Researcher: The site has a single tryptophan, on a helix near the end of the target, a helix-turn-helix protein from Bacillaceae. The target sequence is: MNVINISKGQAKTLSTIMALQRQGNVCPSYKELSVITGYNVRNVRKQVSDLVEKGVLIKYQMKLDNGRNAPNAYALSEKLRMAWEDSFKE

The starting binder is a nanobody, numbered sequentially along its chain: QVQLQESGGGLVQAGGSLRLSCAASGNTDSILVVGWYRQAPGKERELVAGILADGSTNYADSVKGRFTISRDNAKNTVYLQMNSLKPEDTAVYYCAVLPLSGRINFNKFNYWGQGTQVTVSS

Co-folded model of the target and the binder:
Amino acid sequence: MNVINISKGQAKTLSTIMALQRQGNVCPSYKELSVITGYNVRNVRKQVSDLVEKGVLIKYQMKLDNGRNAPNAYALSEKLRMAWEDSFKE
Amino acid sequence: QVQLQESGGGLVQAGGSLRLSCAASGNTDSILVVGWYRQAPGKERELVAGILADGSTNYADSVKGRFTISRDNAKNTVYLQMNSLKPEDTAVYYCAVLPLSGRINFNKFNYWGQGTQVTVSS
């Protein structure tokens, strides 16, 4: 029914984002993700972009108090959560 | 790979409570969903409760209000608190995991525990 295919790198980066959120870090930088996953920053940025495009993640652009860009915040998409909730209706 | 170990089953009188535990080991940071299934004699295995990686929970209608799933991240353990037990809850209870694999299918859990018997006497 609701099958979503993600690459090995996308899965590792997604898993890292979820683990950091459970530890209270909802805004991991690309560099932070790069260090933890072992993928370079360009690969991590593309993996995150692909996960957003596939409807797995939502990315929120964040700003510091001084107006500079902050690391993005992430959440699992409502589409993914709804697919999971639908599995209980069958 | 994820290895699962259930515990906490047993015999209890109707109206009583039990707490099941599912301890996960291995690559536990790659878990998307932990689910509790049960199988009564002569019946198909049914999904009873689940917890998603973001902490959201869901329950089968038959247990809603009586069962609570929770997760202890420090211990990599998921619990099923079962209150107000009825003879109809008698079953083997299985812990199951859906990993963050290359293929996410919420109808196909990949890793299963051995099961723990819950028997509710009248």

Modeller: That tryptophan is the target's W84. All the structures and binding changes here are computed predictions, and none is confirmed by measurement.

Researcher: Take G to E at binder position 50, in CDR2, where the glycine grazes the target's W84 and F88. Is predicted binding up, down or flat?

Modeller: Down, by a lot. The variant has no reliable placement on the target. Glycine probably leaves room for those aromatic rings, whereas glutamate would crowd them and bury a charge. The starting design remains the running best.

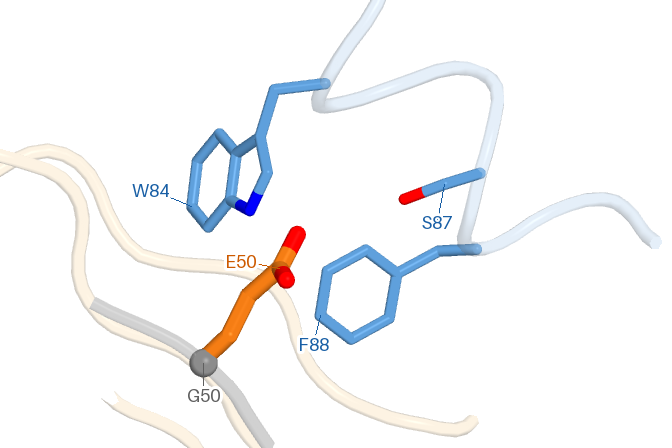
G to E at position 50, laid onto the earlier pose near W84 and F88, with the old side chain gray, the new one orange and target residues blue. Only one of the repeated predictions is pictured each time, with dashes for its possible hydrogen bonds; the text follows the consensus of the predictions, so the two can differ.

Researcher: In CDR3, take L to E at position 100 with G to D at position 102. The leucine rests on the target's L14 and S15, and the glycine makes a backbone hydrogen bond with its I6. Does this variant at least match the running best?

Modeller: No, it is predicted to fall short, and its pose is uncertain. Putting a charge against the nonpolar L14 is a plausible cost, but the two edits cannot be judged separately.

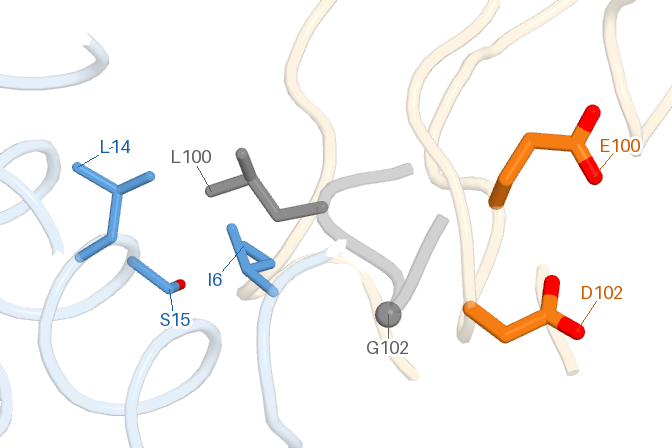
L to E at position 100 and G to D at position 102, laid onto the earlier pose near I6, L14 and S15.

Researcher: Consider D to E at position 54 with I to L at position 104. The aspartate, in CDR2, touches the target's L76 and forms a salt bridge with R81. The isoleucine, in CDR3, pairs backbones with the target's I4. Is the binder likely to be stickier?

Modeller: No, it is predicted to be less sticky, with no dependable pose. A longer acid might misalign the salt bridge, or leucine might suit a strand less well than the beta-branched isoleucine. Either could be responsible.

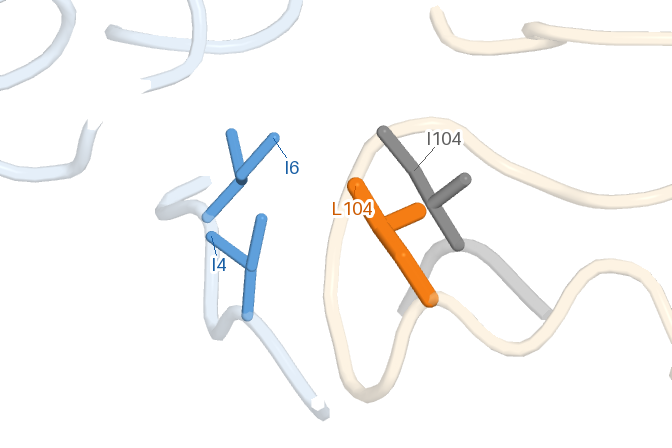
I to L at position 104, beside the target's I4 and I6.

Researcher: The binder's L52, in CDR2, lies against the target's L76 and W84. Does binding survive L to F at position 52 intact?

Modeller: No, it weakens in the prediction, and the binder finds no convincing position. Phenylalanine is still hydrophobic, so its larger, rigid ring may simply fit badly. Like the earlier edits, this one is dropped.

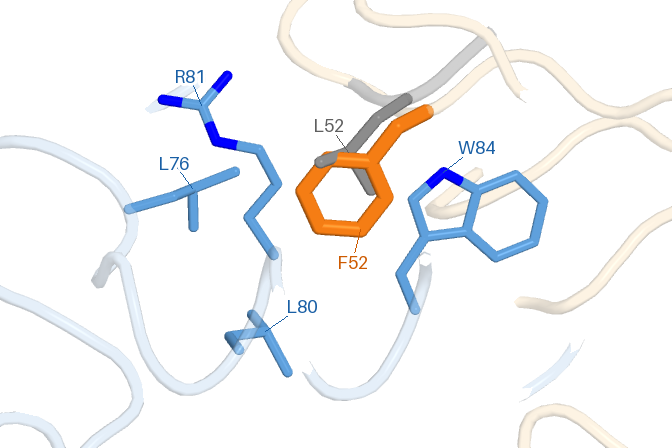
L to F at position 52, among the target's L76, L80, R81 and W84.

Researcher: Now A to V at position 53 with L to I at position 100. The alanine, in CDR2, touches the target's M18, and the leucine meets L14 and S15. Is affinity expected to increase?

Modeller: Yes, a large increase is expected, and this becomes the running best. V53 stays on M18, while I100 keeps the leucine's partners and adds A11. These branched, nonpolar side chains probably fit the helix face more snugly, though neither can take the credit alone.

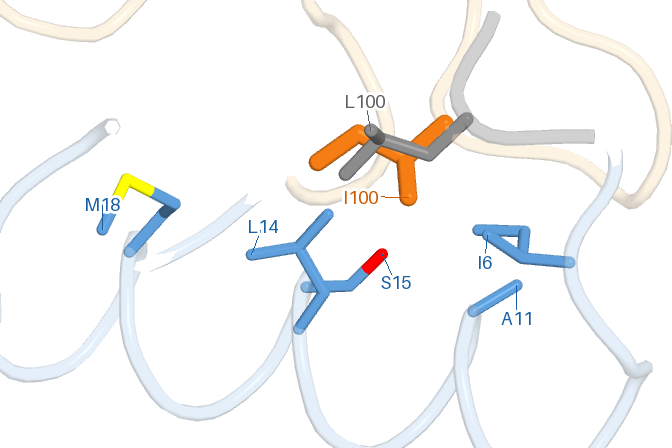
L to I at position 100, near the target's A11, L14, S15 and M18.

Researcher: With L to T at position 52, replacing the leucine against L76 and W84, does the binder bind better?

Modeller: No, it is modelled as far worse, and the edit is dropped. Threonine keeps W84 but loses L76. Elsewhere the binder's V53 reaches the target's R22 and its N107 reaches N2, without making up the loss. Threonine seems too short and polar, so with phenylalanine also faring poorly, both size and chemistry appear to matter.

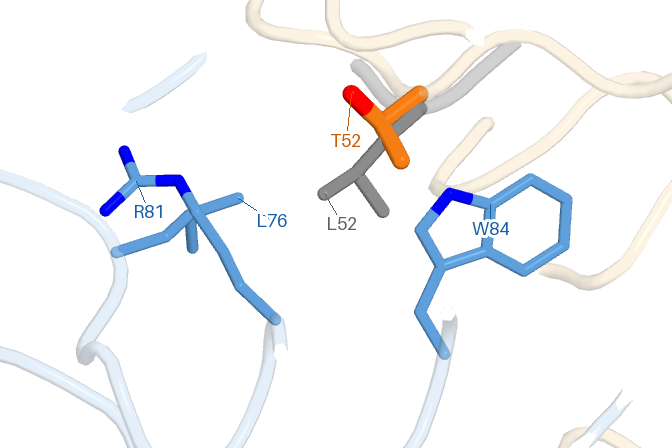
L to T at position 52, with the target's L76, R81 and W84.

Researcher: Next is G to E at position 102, where the glycine's backbone bonds to the target's I6. Up, down or flat?

Modeller: Up, in the prediction, making this the running best. The backbone bond remains, glutamate lies against the target's K8, and the binder's V53 gains R22. An acid beside a lysine may be favorable, although no salt bridge appears. The earlier aspartate here came with a charge at position 100, so that result does not show that this position rejects acids.

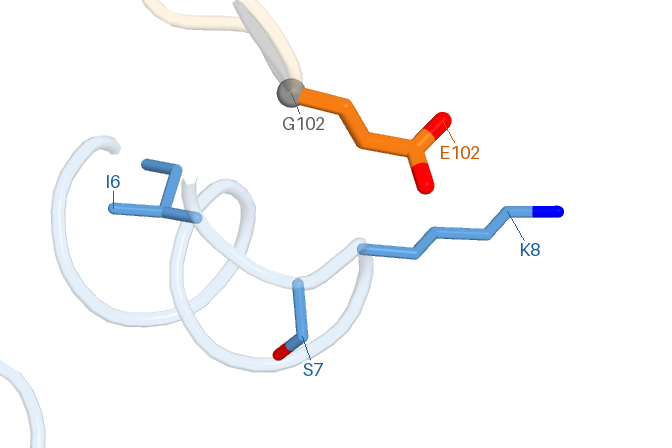
G to E at position 102, alongside the target's I6, S7 and K8.

Researcher: Take D to Y at position 54, replacing the aspartate that touches L76 and pairs with R81. Does that meet the bar set by the running best?

Modeller: No, predicted binding falls far short. Tyrosine leaves both partners, lies against the target's Q21 and R22, and hydrogen bonds to the backbone of M18 and R22. The bulky ring apparently cannot occupy the aspartate's place, and its new contacts do not compensate. Aspartate stays.

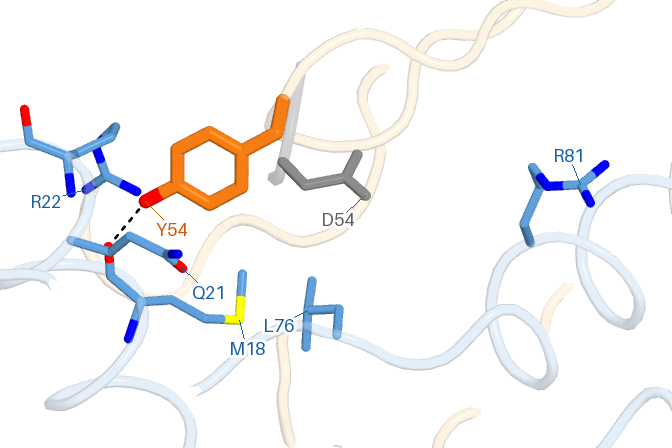
D to Y at position 54, with the target's M18, Q21, R22, L76 and R81.

Researcher: The binder's F109, in CDR3, has no steady contact with the target. Is F to Y at position 109 likely to make it stickier?

Modeller: Yes, the prediction is stickier, and this becomes the running best. Tyrosine hydrogen bonds to the target's W84, and the binder's N58 gains contact with E85. The added hydroxyl probably supplies a polar partner for the tryptophan while the ring keeps its place.

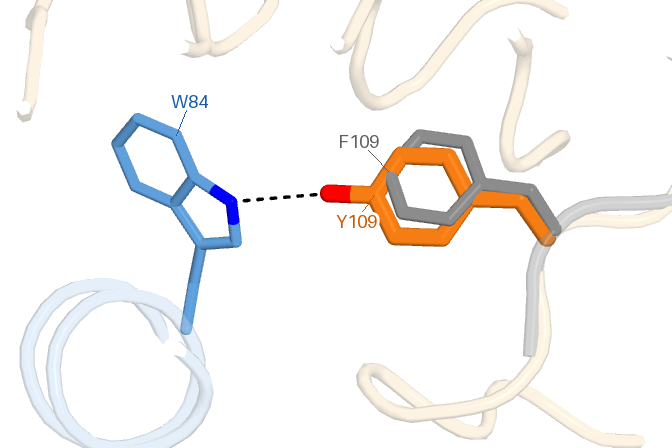
F to Y at position 109, next to the target's W84.

Researcher: N58, in the binder's CDR2, rests against the target's W84, E85 and F88. Does binding survive N to G at position 58?

Modeller: Yes, it is predicted to stay about the same. Glycine only brushes W84 and F88, which suggests that the asparagine's contacts contribute little overall. With no gain, the running best keeps N58.

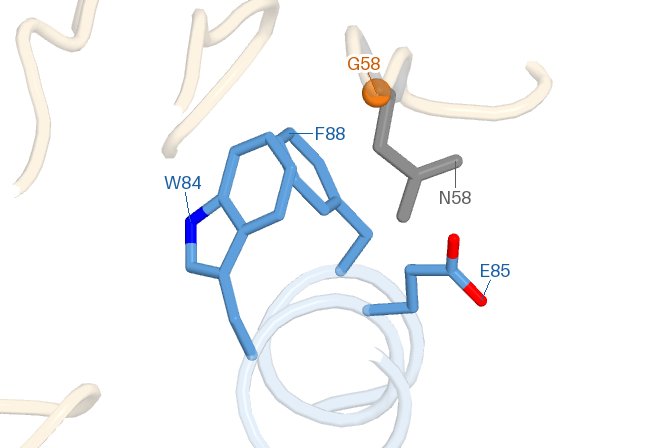
N to G at position 58, near the target's W84, E85 and F88.

Researcher: Its neighbor T57 only skims W84. Is T to S at position 57 expected to raise affinity?

Modeller: No, no real change is expected. Serine skims W84 too, so the missing methyl group probably does little at the interface. Threonine stays.

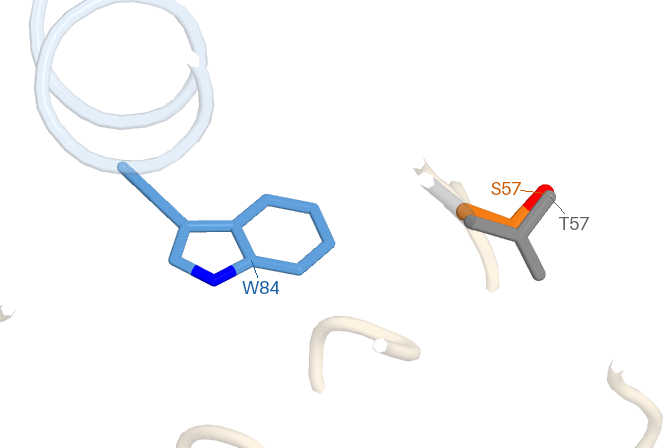
T to S at position 57, near the target's W84.

Researcher: In the same loop, S56 lightly touches the target's R81 and W84. Is binding better with S to F at position 56?

Modeller: No, it is computed to be about the same. The ring settles against R81, as aromatic groups often do with arginine, but the contact may be too peripheral to help. The edit is not kept.

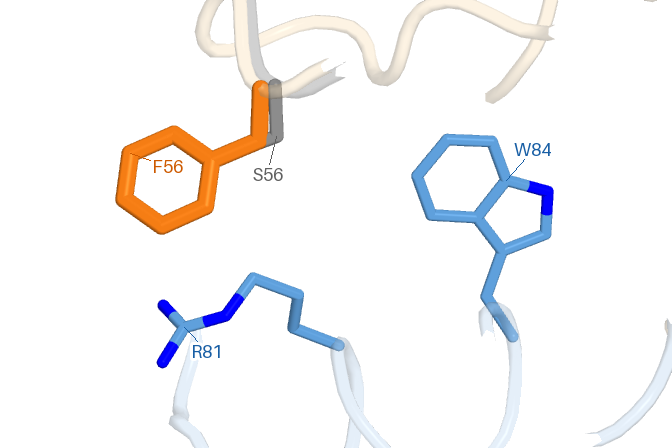
S to F at position 56, with the target's R81 and W84.

Researcher: F106, in the binder's CDR3, nestles against the target's N2, L80, A83 and W84. For F to Y at position 106, is it up, down or flat?

Modeller: Down, by prediction, so phenylalanine stays. Tyrosine still meets L80, A83 and W84, pairs backbones with N2 and hydrogen bonds to the backbone of L80. However, the binder's Y109 loses its bond to W84, and N58 loses E85. Accommodating a hydroxyl in this largely nonpolar spot may shift the surrounding interface.

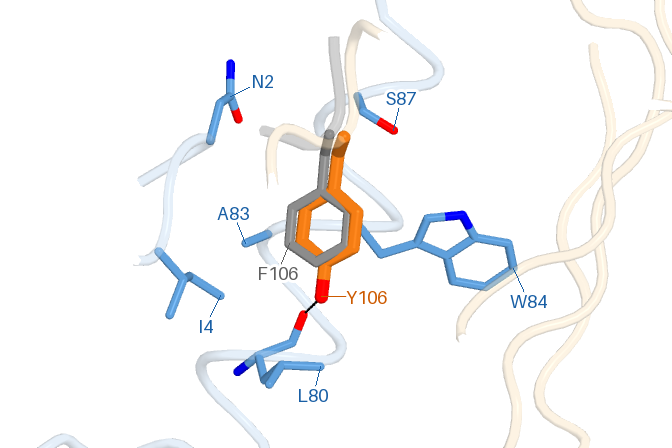
F to Y at position 106, among the target's N2, L80, A83 and W84.

Researcher: L32, in CDR1, makes only glancing contact with the target's L76. Does L to F at position 32 at least equal the running best?

Modeller: Yes, it is predicted to match it. Phenylalanine lies against L76 and L80, and the binder's N58 gains a hydrogen bond to the backbone of E85. The contacts do not explain why no gain follows. Leucine is retained.

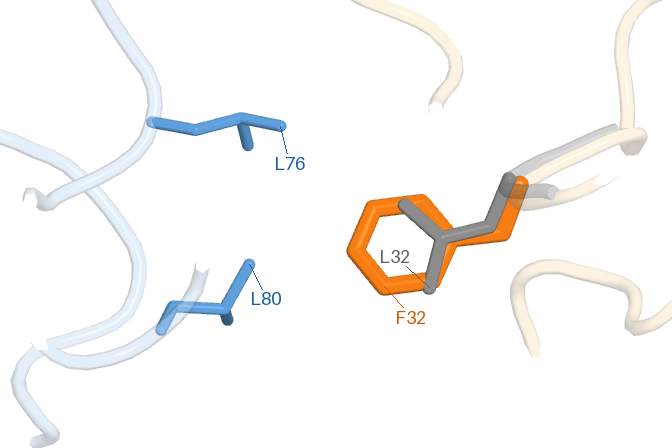
L to F at position 32, beside the target's L76 and L80.

Researcher: In the running best, L52 touches the target's L76, R81 and W84. Is L to H at position 52 likely to make the binder stickier?

Modeller: No, it is predicted to be far less sticky, so leucine stays. Histidine keeps R81 and W84 but loses L76. The binder's D54 also loses L76 and N58 loses E85, although F106 gains a backbone hydrogen bond to S87. Together with phenylalanine and threonine, this suggests a preference for a medium-sized aliphatic side chain.

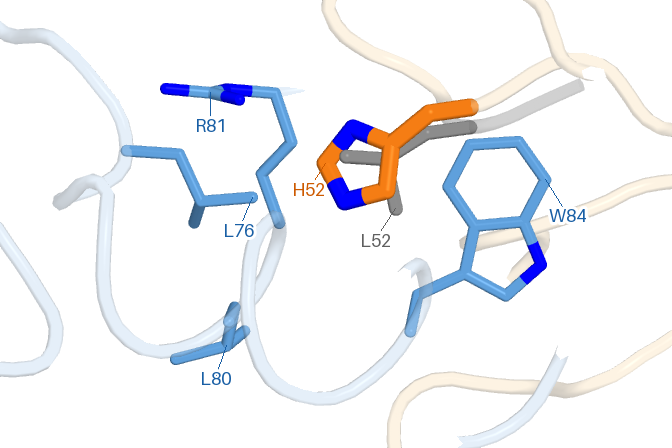
L to H at position 52, among the target's L76, L80, R81 and W84.

Researcher: Does binding survive T to M at position 57, where threonine just grazes W84?

Modeller: Yes, it is modelled as intact, with no gain, and the edit is not adopted. Methionine reaches W84 no better. Since serine is also neutral, this side chain probably matters little to the interface.

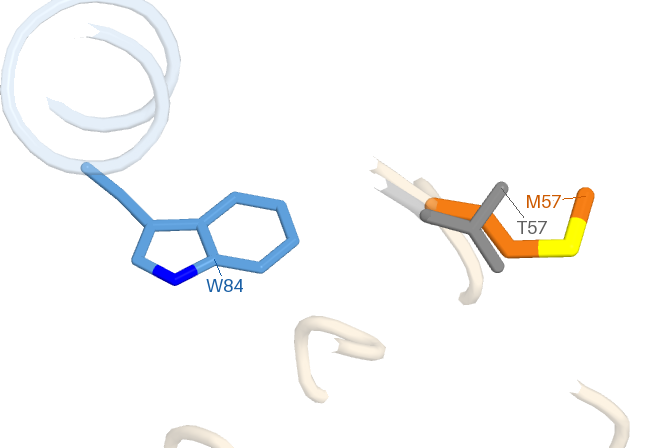
T to M at position 57, near the target's W84.

Researcher: The binder's V53 sits against the target's M18 and R22. Is V to Y at position 53 expected to increase affinity?

Modeller: No, a decrease is expected, and valine stays. Tyrosine keeps M18 but trades R22 for L76, also bonding to that leucine's backbone. The binder's D29 and I31 gain backbone hydrogen bonds to R22, and I100 reaches M18. Against that, D29 loses its salt bridge with R22, L52 loses R81 and D54 loses L76. The large ring seems to push its neighbors out of place.

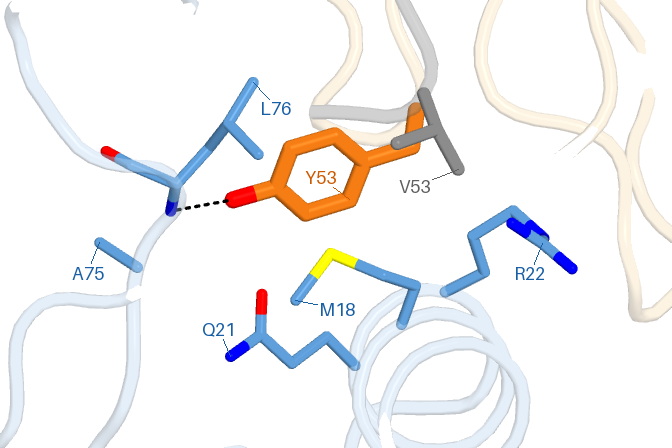
V to Y at position 53, with the target's M18, R22 and L76.

Researcher: R103, in CDR3, lies against the target's V3. Does the binder bind better with R to S at position 103?

Modeller: No, the prediction is about the same, and arginine stays. Serine only brushes V3, I4 and N5. This stretch probably depends more on the neighboring backbone bonds than on this side chain.

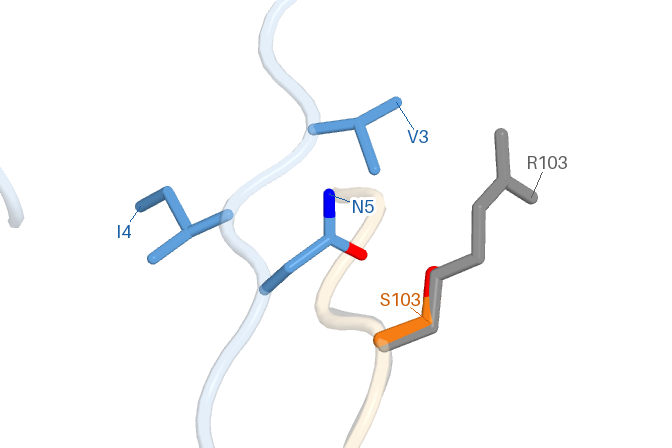
R to S at position 103, along the target's V3, I4 and N5.

Researcher: Which design is best overall?

Modeller: The one combining A to V at position 53, L to I at position 100, G to E at position 102 and F to Y at position 109. Its interface is modelled with confidence, and it is predicted to bind far better than the start. Its sequence is: QVQLQESGGGLVQAGGSLRLSCAASGNTDSILVVGWYRQAPGKERELVAGILVDGSTNYADSVKGRFTISRDNAKNTVYLQMNSLKPEDTAVYYCAVLPISERINFNKYNYWGQGTQVTVSS

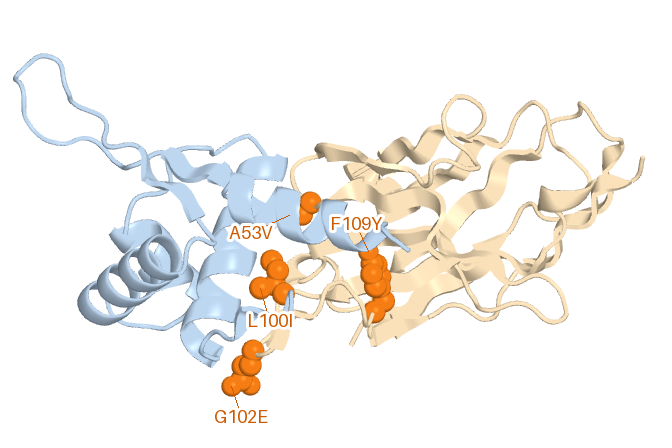
The final complex, with the target pale blue, the binder pale orange and the side chains that differ from the start as orange spheres.

Researcher: So what does this target want from a binder?

Modeller: The predictions favor a close, mostly nonpolar fit around the target's W84 and L76, with leucine at binder position 52, phenylalanine at 106, glycine at 50 and a tyrosine at 109 to hydrogen bond with W84. On the helix carrying A11, L14 and M18, they favor compact, branched side chains, with valine at 53 and isoleucine at 100 as a pair. CDR3 pairs its backbone with the target's I4 and I6 through positions 104 and 102, and glutamate at 102 suits the nearby K8. Position 54 does best with aspartate, among the residues tried.

The predictions disfavor glutamate at 50, rings or polar groups at 52, and tyrosine at 53, 54 or 106, even where it adds hydrogen bonds. Positions 32, 56, 57, 58 and 103 tolerate the edits tried, without a predicted gain.